Client: The target is dephospho-CoA kinase, an enzyme of coenzyme A synthesis, and the binder is a nanobody.
Target sequence: MYENIVRYRYVALLGLPGSGKDVAADIISKELGFCQIRMSEVLSSYLSELGVVPTRESLREHGIRLRKEKGPQIIADLTYQRIIKEKAPGFVINGIRNIEEVDFFREKFGDDFISIAIYSPRKLRYLRLVQRNRSGFDRKDYRSFLRDDRVEVELFGLGNAIALADELIVNDGSIEDLKKSLLRILLI
Starting nanobody: QVQLQESGGGLVQPGGSLRLSCAASGLTVSTYQMGWFRQAPGKEREFVAMIMGINEYTDYADSVKGRFTISRDNGKNTVYLQMDSLKPEDTAVYYCAAHPRGLLRRSVPELYPSWGQGTQVTVSS

Modelled complex:
């Protein structure tokens, strides 16, 4: 009688800064018992093995350089290697930057993979980022936010990944609204 | 059509070991949630173990943890249950079960659409 079937064991979350994708990842992790994999943490771990001290700025720089030198899917490949070693019933992949990374995961996981874009209106995203006050990377003024927002779309290709996602959730309501939308997609 | 065929059951003394096999056709064991259940006379079918995903995630009933090990061979499309330190209360018909996706409630037999015919395991002195 109850919905008890997990439709997808590999869930990619896409969204611009402030969209609520991190909250969505936490919801999926808690509700489905999934392991959250952040691609920035995969990169940080990789760099630490090479003797590089990861900072937030150095992670961004190294991520750009690696994608340029070894291909746009390189960090997705490192993430996949982590996933096959982790003992979890499913995974939420966060921090995806481009469509090539989504394509990589779809190739590896097939029909068990879904990409979900989390969208919020720009002004709401700005207000969340200001209130969140993340060290060193979040901008306080709206003009700088608009500029950085554009860089995310144009330089990293995140716009293409969002536009081609399998599902879209508009996150402009409560956390319960977001949870309901996620579970409707992920459970049968 | 999905078919599951169990084998490897038999009579064994307490403390002994058996290895059950479940040969599958019409599905790919690496992409399915594969499980073992058992049913003792007069009792309901109960969860024993499951394995799923390319990462080989496993879960076990408390009563068998540390004694039973589920595994699979993707090349042979076969799932195994290694049963060590067997006790008389392990006596049951053992069933292989399969679901094409992940289940939140992994231990609920009514949620599995595919089942084998069962193999008898008897633990008796």
């Amino acid at each position: 009688m109850y919905e008890n079937i997990v439709r997808y064991r590999y869930v990619a979350l896409l969204g611009l800064p402030g969209s609520g994708k991190d909250v969505a990842a936490d919801i999926i992790s808690k509700e489905l018992g999934f392991c959250q994999i952040r691609m920035s943490e995969v990169l940080s771990s990789y760099l630490s093995e090479l003797g590089v001290v990861p900072t937030r700025e150095s992670l961004r720089e190294h991520g750009i350089r690696l994608r340029k030198e070894k291909g746009p899917q390189i960090i997705a490949d490192l993430t996949y290697q982590r996933i096959i070693k982790e003992k979890a019933p499913g995974f939420v992949i966060n921090g995806i930057r481009n469509i090539e990374e989504v394509d990589f995961f779809r190739e590896k996981f097939g029909d068990d993979f879904i990409s979900i874009a989390i969208y919020s209106p720009r002004k709401l995203r700005y207000l969340r980022l200001v209130q969140r006050n993340r060290s060193g990377f979040d901008r306080k003024d709206y003009r700088s936010f608009l500029r950085d927002d554009r860089v995310e779309v144009e330089l990293f290709g995140l716009g293409n990944a969002i536009a081609l996602a399998d599902e879209l959730i508009v996150n402009d309501g409560s956390i319960e609204d977001l949870k309901k939308s996620l579970l409707r997609i992920l459970l049968i | 059509q999905v078919q599951l065929q169990e084998s490897g059951g038999g009579l064994v003394q307490p403390g002994g070991s058996l290895r059950l096999s479940c040969a599958a056709s019409g599905l790919t064991v690496s992409t399915y949630q594969m499980g073992w259940f058992r049913q003792a006379p007069g009792k309901e079918r109960e969860f024993v173990a499951m394995i799923m995903g390319i990462n080989e995630y496993t879960d076990y009933a408390d009563s068998v943890k540390g004694r039973f090990t589920i595994s699979r061979d993707n090349g042979k499309n076969t799932v195994y249950l290694q049963m060590d330190s067997l006790k008389p209360e392990d006596t049951a018909v053992y069933y292989c079960a399969a679901h094409p996706r992940g289940l939140l409630r992994r231990s609920v037999p009514e949620l599995y659409p595919s089942w084998g015919q069962g193999t008898q395991v008897t633990v008796s002195s």
Where does the binder sit, and how far can the answers be trusted?

Consultant: Every structure and every ranking here comes from a prediction model, not from a laboratory measurement, so real binding remains unknown. Numbering runs sequentially along each chain. The modelled site on the target combines an edge running from Glu3 to Tyr10, a helix surface around Tyr80, Ile83 and Ile84, the loop from Glu86 to Pro89, and Phe109 nearby. It mixes greasy patches with exposed backbone and the positive charge of Arg9.

Three binder loops reach it. In CDR1, the backbone of Thr31 hydrogen-bonds to target Arg9. In CDR2, Met52 rests against Arg9 and Pro89, Ile54 against Ile84 and Phe109, and Tyr57 against Lys87, Ala88 and Pro89. Asn55 touches Ile84 and Phe91, while its side chain hydrogen-bonds to the backbone of Glu86 and Ala88. In CDR3, His99 and Arg101 contact Ile5, Arg101 also reaches Arg7, and Gly102 and Leu104 pair backbone to backbone with Val6 and Asn4. Leu104 also sits against Val6, Leu32 and Leu187.

Client: Round 1 puts arginine in place of Asn55 and methionine in place of His99. What happens?

Consultant: The pair ranks worse, so the start remains the running best. Asn55 begins with hydrogen bonds to the 86–88 loop, and His99 with contact to Ile5. The model settles on no reliable placement for the variant, so its new contacts can't be read. One plausible reason is size: arginine is much bulkier than the asparagine that fits against this loop. The two edits aren't separated, though.

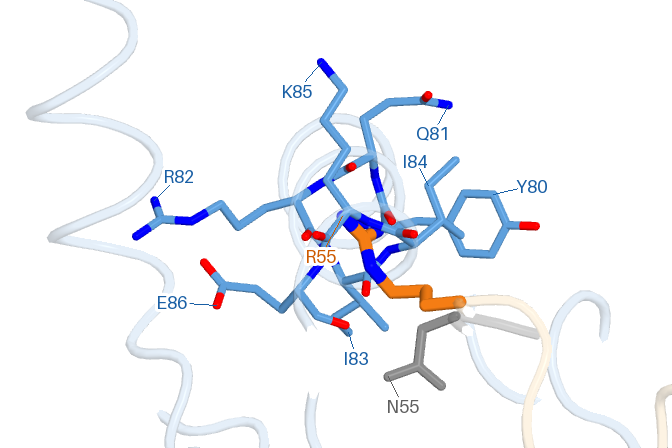
Arginine in place of Asn55, laid onto the earlier pose, with the old side chain gray, the new one orange and target residues including Ile84 and Glu86 blue. The close-ups each come from a single predicted structure, whose polar contacts are dashed; some don't hold up in repeat predictions, and the text doesn't count them.

Client: Round 2 tries valine in place of Ile54 and serine in place of Arg105. Does that change the picture?

Consultant: Yes, it ranks better, and both edits carry forward. Ile54 starts on Ile84 and Phe109; Val54 keeps Phe109, gives up Ile84 and gains Tyr10, through both side-chain contact and a backbone hydrogen bond. Position 105 has no steady target contact before or after. Elsewhere, Arg101 gains a salt bridge with target Asp112. Perhaps the smaller valine lets CDR2 settle closer to Tyr10, but the gain belongs to the pair.

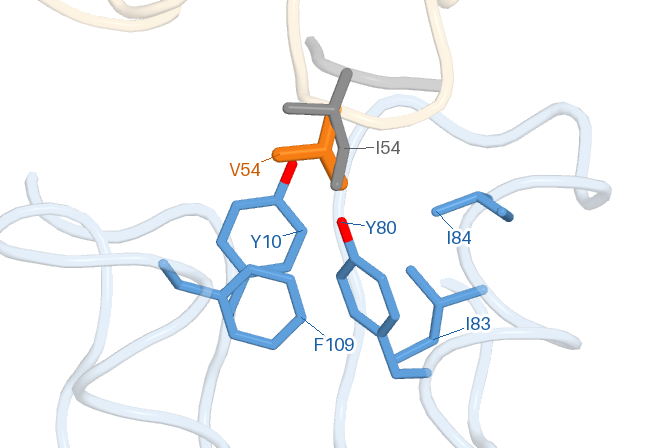
Valine in place of Ile54, shown with target residues Tyr10, Ile84 and Phe109.

Client: Round 3 moves to CDR3, with alanine in place of His99 and alanine in place of Gly102. How does it fare?

Consultant: Predicted affinity decreases sharply, and the running best stands. Before the edits, His99 touches Ile5 and Gly102 pairs with the backbone of Val6. Afterwards the model offers no dependable interface. Trimming His99 to alanine removes most of the side chain that meets Ile5, which may contribute, but this round can't say which alanine matters.

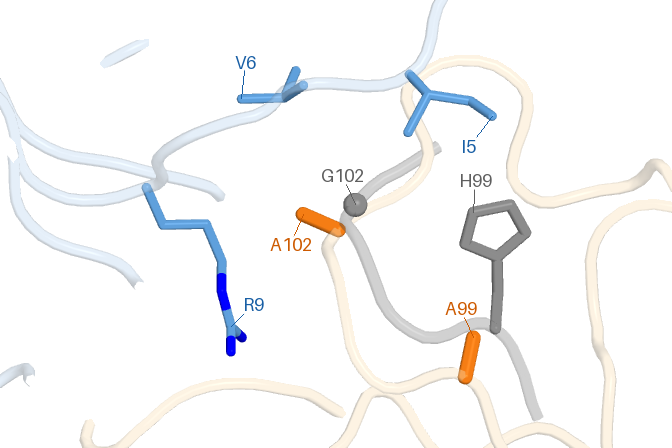
Alanine in place of both His99 and Gly102, shown with target residues Ile5, Val6 and Arg9.

Client: Round 4 leaves His99 alone and puts tryptophan in place of Gly102. What does the prediction say?

Consultant: This edit is predicted to be strongly harmful and isn't kept. Gly102 has no side chain, and its job is the backbone pairing with Val6. With tryptophan there, no trustworthy arrangement emerges. Since this is a single edit, the drop belongs to it, and the likely reason is sheer bulk where the chain runs close to the target.

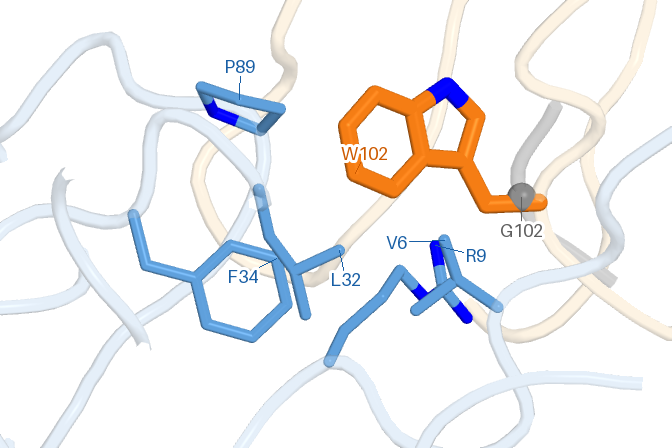
Tryptophan in place of Gly102, shown with target residues Val6, Arg9 and Pro89.

Client: Round 5 combines phenylalanine in place of Tyr32, asparagine in place of Tyr57 and alanine in place of Leu103. Is the combination tolerated?

Consultant: No, it ranks far worse, and the running best is unchanged. Tyr32 only grazes Arg9, but Tyr57 lies over Lys87, Ala88 and Pro89, and Leu103 presses on Ile5. The variant's pose is too uncertain to compare. Two of the edits shrink side chains that cover the target, so lost contact surface is a reasonable suspicion, with no way to divide the blame.

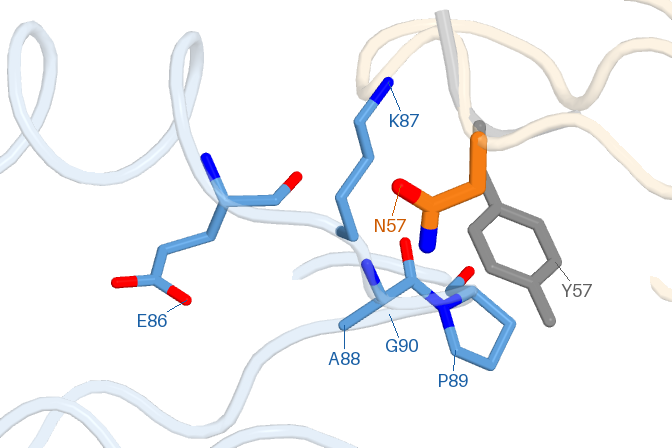
Asparagine in place of Tyr57, laid onto the earlier pose, with target residues Lys87, Ala88 and Pro89.

Client: Round 6 places glutamine in place of Met52 and alanine in place of Gly102. Where does that land?

Consultant: It ranks better, and both edits join the running best. Met52 touches Arg9 and Pro89 without hydrogen bonds. Gln52 stays against Arg9 and adds side-chain hydrogen bonds to Arg9 and to the backbone of Pro89. Ala102 keeps the backbone pairing with Val6 and also touches Arg9. Glutamine's polarity plausibly suits this spot, though the two edits arrive together. The round also shows that alanine at 102 can sit in a favorable design.

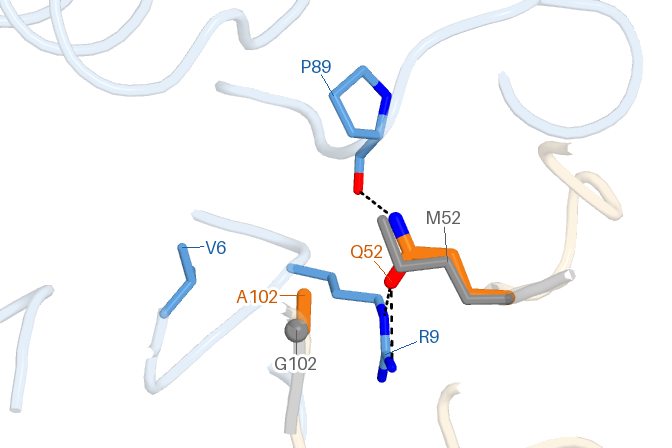
Glutamine in place of Met52 and alanine in place of Gly102, shown with target residues Val6, Arg9 and Pro89.

Client: Round 7 works further along CDR3: arginine in place of Ser105, lysine in place of Arg106 and serine in place of Leu111. What is the result?

Consultant: Predicted affinity increases, and all three edits are carried forward. The activity centres on target Asn4. Ser105 already hydrogen-bonds to it; Arg105 does so through its backbone and adds contact. Leu111 merely rests on Asn4, whereas Ser111 hydrogen-bonds to it, and the backbone of Leu104 gains a hydrogen bond there too. Position 106 has no steady contact in either form. Polar partners plausibly suit a polar asparagine, but no single edit can claim the gain.

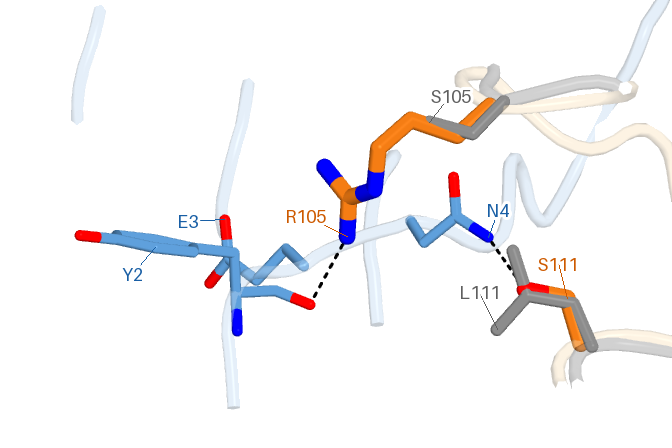
Arginine in place of Ser105 and serine in place of Leu111, shown with target residues Tyr2, Glu3 and Asn4.

Client: Round 8 introduces charge, with glutamate in place of Ala102 and lysine in place of Leu103. How does it rank?

Consultant: Far worse, so neither edit is kept. Ala102 pairs with the backbone of Val6 and touches Arg9, while Leu103 covers Ile5. The variant yields no pose worth reading. Putting a charged lysine where leucine meets a greasy isoleucine is a likely problem, but glutamate changes at the same time.

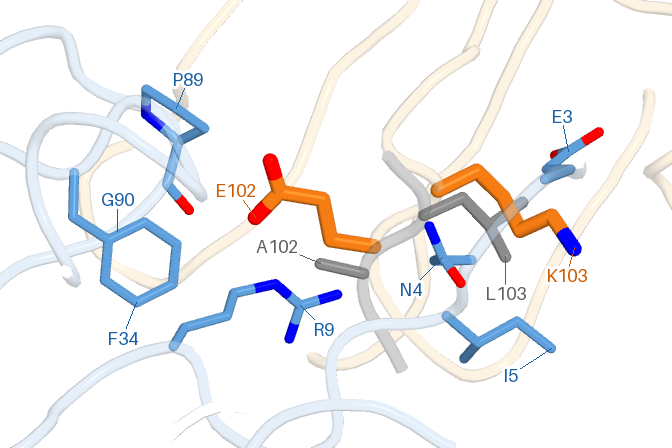
Glutamate in place of Ala102 and lysine in place of Leu103, shown with target residues Ile5, Arg9 and Pro89.

Client: Round 9 uses arginine in place of Tyr32 and phenylalanine in place of Tyr57. Does it help?

Consultant: It ranks worse, and the running best holds. Locally little changes: residue 32 still just brushes Arg9, and Phe57 covers the same Lys87, Ala88 and Pro89 as tyrosine did. The losses lie elsewhere, in the backbone hydrogen bonds from Leu104 and Arg105 to Asn4 and in Leu104's contact with Leu187. Those losses fit the lower ranking, but the contacts don't show which edit causes them.

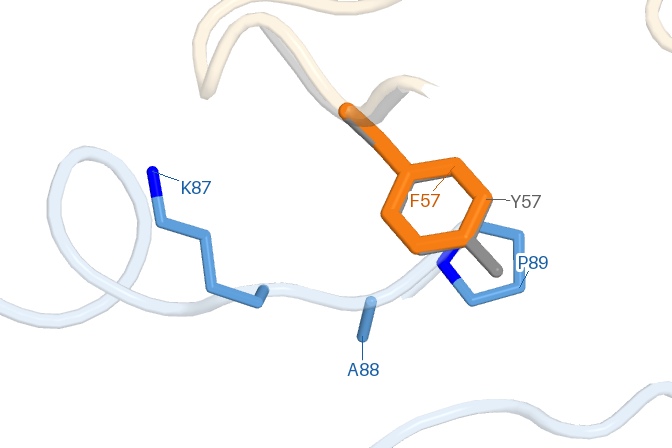
Phenylalanine in place of Tyr57, shown with target residues Lys87, Ala88 and Pro89.

Client: Round 10 tests tryptophan in place of Ala102 together with valine in place of Arg105. What comes out?

Consultant: A large predicted loss, with neither edit adopted. Trp102 actually keeps the pairing with Val6 and gains contacts with Val6, Tyr8 and Asp112, including a hydrogen bond to Asp112. Val105, however, loses Arg105's hold on Asn4 and only grazes Glu3. The backbone hydrogen bonds from Thr31 to Arg9 and from Leu104 to Asn4 disappear, as does Leu104's contact with Leu187. Tryptophan's size may be displacing its neighbours, so its extra contacts don't pay for what is lost.

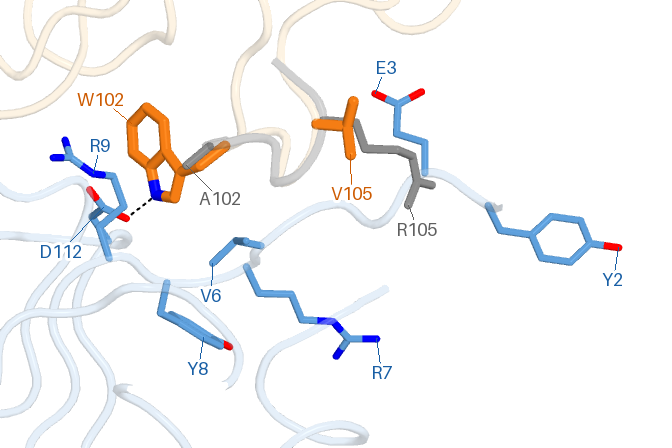
Tryptophan in place of Ala102 and valine in place of Arg105, shown with target residues Glu3, Val6, Arg9 and Asp112.

Client: Round 11 is a single edit, tyrosine in place of Gln52. What does it do?

Consultant: It is predicted to be very harmful, and Gln52 stays. Glutamine hydrogen-bonds to Arg9 and to the backbone of Pro89; with tyrosine, the model finds no convincing interface. Tyrosine can also hydrogen-bond, so polarity alone doesn't settle the matter. Its larger, rigid ring may simply fit poorly.

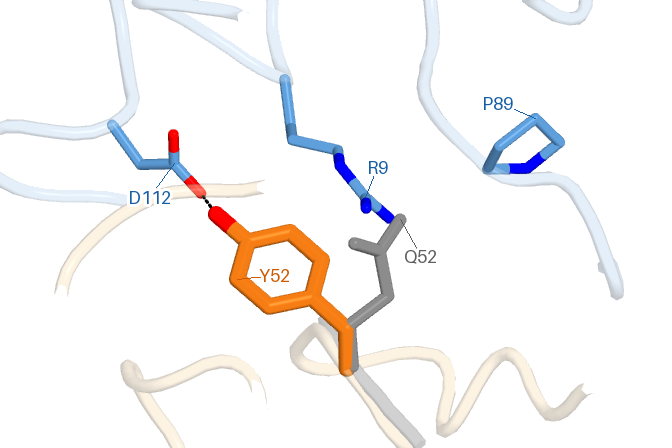
Tyrosine in place of Gln52, shown with target residues Arg9, Pro89 and Asp112.

Client: Round 12 brings phenylalanine in place of Gly53, asparagine in place of Tyr57 and tyrosine in place of Arg101. And the outcome?

Consultant: It ranks far worse and leaves the running best untouched. Gly53 barely meets Arg9 and Tyr10, Tyr57 covers the 87–89 loop, and Arg101 reaches Ile5 and Arg7, with a side-chain hydrogen bond to the backbone of Arg7. None of this can be traced in the variant, whose placement is unreliable. Tyrosine lacks arginine's long, charged chain, which may matter at 101, but three edits are tangled together.

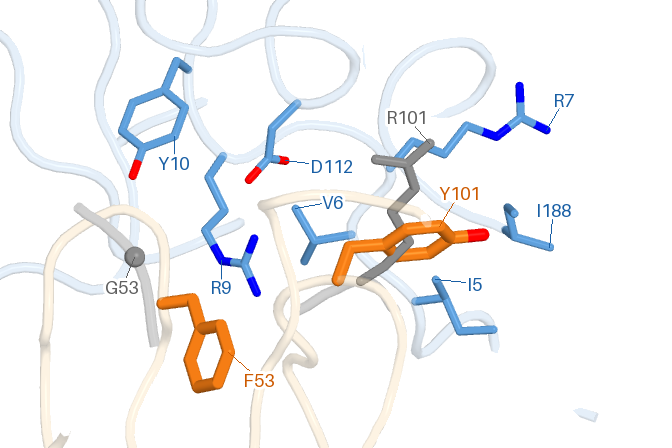
Tyrosine in place of Arg101 and phenylalanine in place of Gly53, laid onto the earlier pose, with target residues Ile5, Arg7, Arg9 and Tyr10.

Client: Round 13 pairs glutamate in place of Tyr32 with phenylalanine in place of Leu103. Is it an improvement?

Consultant: No, predicted affinity decreases greatly, and both edits are dropped. Glu32 grazes Arg9 much as tyrosine does. Leu103 sits firmly on Ile5, while Phe103 only skims Ile5 and Val6. The backbone pairings of Ala102 with Val6 and Leu104 with Asn4 vanish, along with Lys-free Arg101's contact with Ile5. The bulkier ring at 103 may disturb this stretch, though the glutamate isn't ruled out.

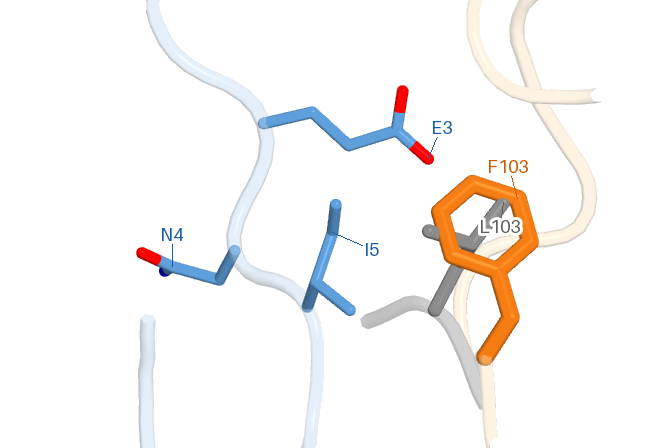
Phenylalanine in place of Leu103, shown with target residues Glu3, Asn4 and Ile5.

Client: Round 14 changes only Arg101, with lysine in its place. What is predicted?

Consultant: The edit is predicted to be helpful, and Lys101 enters the running best. It keeps contact with Ile5 and Arg7 and the side-chain hydrogen bond to Arg7's backbone. The one listed change is a loss, Leu104's packing against Asn4. Lysine preserves the length and positive charge, which may explain why it is tolerated; the contacts don't explain why it ranks better.

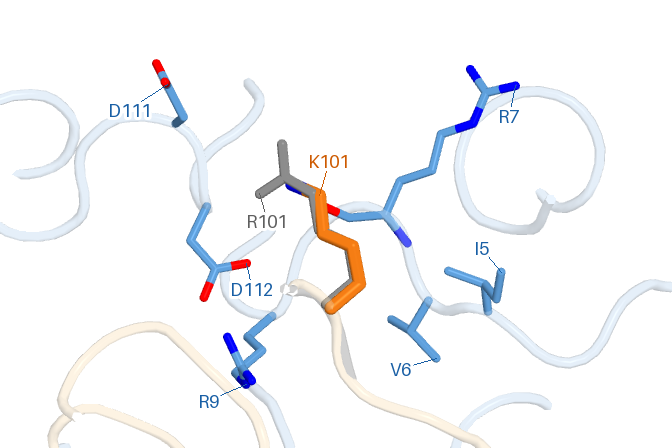
Lysine in place of Arg101, shown with target residues Ile5, Arg7 and Asp111.

Client: Round 15 returns to CDR2, with valine in place of Gln52. How does that go?

Consultant: It ranks far worse, and glutamine stays. Gln52 hydrogen-bonds to Arg9 and to Pro89's backbone and touches both residues. Val52 keeps only the contact with Arg9. Valine's side chain has no polar group to replace those hydrogen bonds, a likely reason for the drop, and here the edit stands alone.

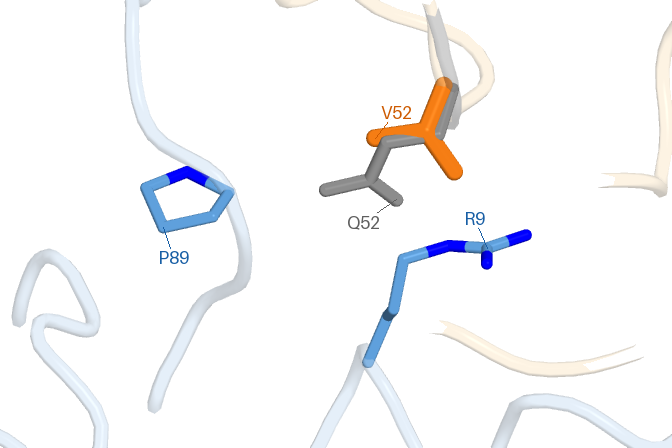
Valine in place of Gln52, shown with target residues Arg9 and Pro89.

Client: Round 16 combines isoleucine in place of Gly53 with lysine in place of Leu103. What does the model make of it?

Consultant: It makes the design rank far worse, so neither edit survives. Lys103 still touches Ile5, but the whole binder shifts. Ile53 has no steady contact, and Val54 loses both Tyr10 and Phe109. New CDR1 contacts appear instead: Ser30 to the backbone of Lys108, and Thr31 to Phe109 and Asp112. Added bulk at Gly53 may help push CDR2 away, but the pair leaves that unproven.

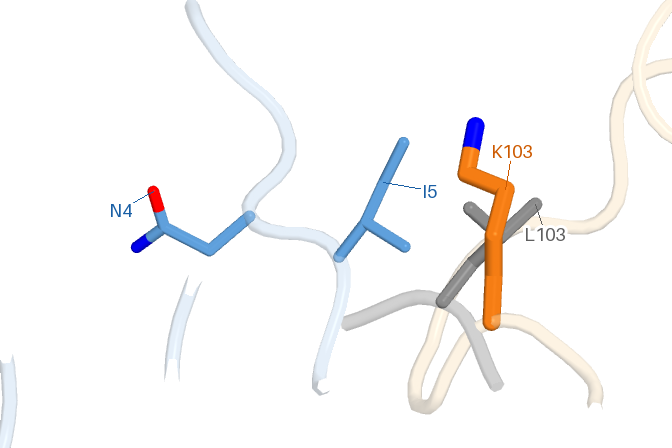
Lysine in place of Leu103, shown with target residues Asn4 and Ile5.

Client: Round 17 isolates position 103, with proline in place of Leu103. Does the design hold up?

Consultant: Not in the prediction: the edit is strongly harmful and is left out. Leu103 rests on Ile5, whereas Pro103 only skims Glu3, Asn4 and Ile5. Gln52 loses its hydrogen bond to Arg9, Val54 its contact with Tyr10, and Leu104 its backbone hydrogen bond to Asn4. Val54 picks up Tyr80, and Asn55 picks up Tyr10 and Ile83, without rescuing the ranking. Proline's rigidity plausibly disturbs the loop.

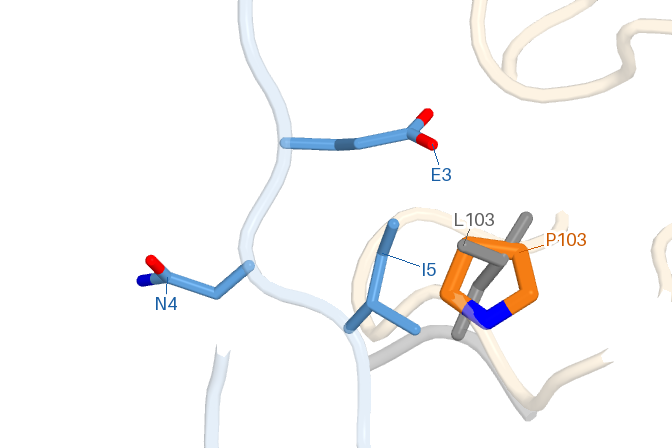
Proline in place of Leu103, shown with target residues Glu3, Asn4 and Ile5.

Client: Round 18 sets serine in place of Asn55, proline in place of Tyr57 and tyrosine in place of Leu103. Where does it rank?

Consultant: Far worse than the running best, which stays as it is. Asn55 hydrogen-bonds to the backbone of Glu86 and Ala88, Tyr57 covers Lys87 through Pro89, and Leu103 meets Ile5. The model gives no firm replacement for these contacts. Serine is shorter than asparagine and proline lacks tyrosine's broad ring, so reduced reach is a fair guess, without a verdict on any one edit.

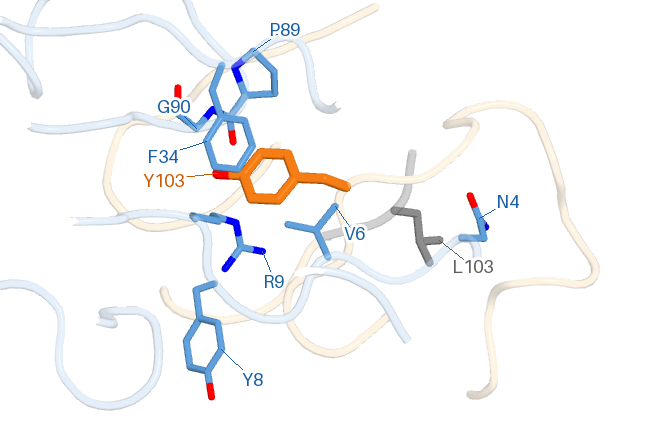
Tyrosine in place of Leu103, laid onto the earlier pose, with target residues Asn4, Val6, Arg9 and Pro89.

Client: Which design stands at the end, and how does it differ from the start?

Consultant: The design from round 14 is the overall best, and it ranks far better than the start. It carries Gln52, Val54, Lys101, Ala102, Lys106 and Ser111; position 105 is back to its original arginine.
Final nanobody: QVQLQESGGGLVQPGGSLRLSCAASGLTVSTYQMGWFRQAPGKEREFVAMIQGVNEYTDYADSVKGRFTISRDNGKNTVYLQMDSLKPEDTAVYYCAAHPKALLRKSVPESYPSWGQGTQVTVSS

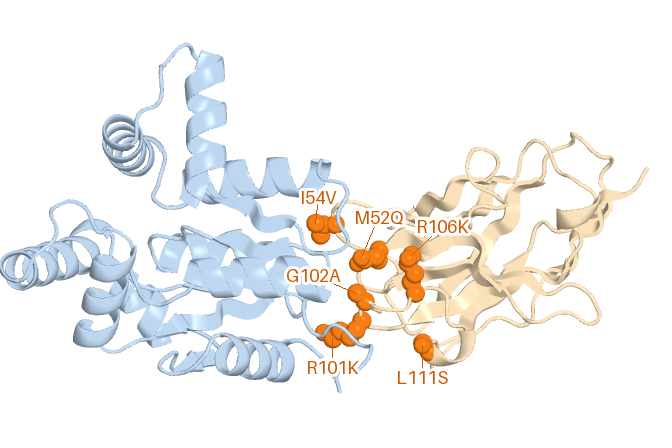
The whole final complex, with the target pale blue, the binder pale orange and the side chains that differ from the start as orange spheres.

Client: What, then, does this target want from a binder?

Consultant: The predictions favor a polar, flexible side chain at 52, where glutamine serves Arg9 and Pro89's backbone; tyrosine and valine each fail there alone. At 54, a compact greasy residue suits Tyr10 and Phe109, with valine favored, though only as part of a pair. Asn55 and Tyr57 are best kept for the 86–89 loop: every design that changes either ranks lower, always alongside other edits.

In CDR3, the predictions favor a long, positively charged residue at 101, lysine over arginine. Position 102 wants to stay small so its backbone can pair with Val6; glycine and alanine both appear in favorable designs, while tryptophan alone is strongly unfavorable. Leucine at 103 suits Ile5, and proline is clearly disfavored; the other replacements also fare badly, but never in isolation. Leu104 is worth preserving for its pairing with Asn4 and its greasy contacts, although no edit tests it directly. Arg105 and Ser111 appear useful around Asn4, with their separate shares unknown, and His99 is safest left on Ile5.

What to avoid is bulk at 102, loss of glutamine at 52, and a rigid kink at 103. Added bulk at Gly53 is also suspect, but less certain. Extra contacts are no guarantee: the tryptophan design in round 10 gains several and still ranks far worse.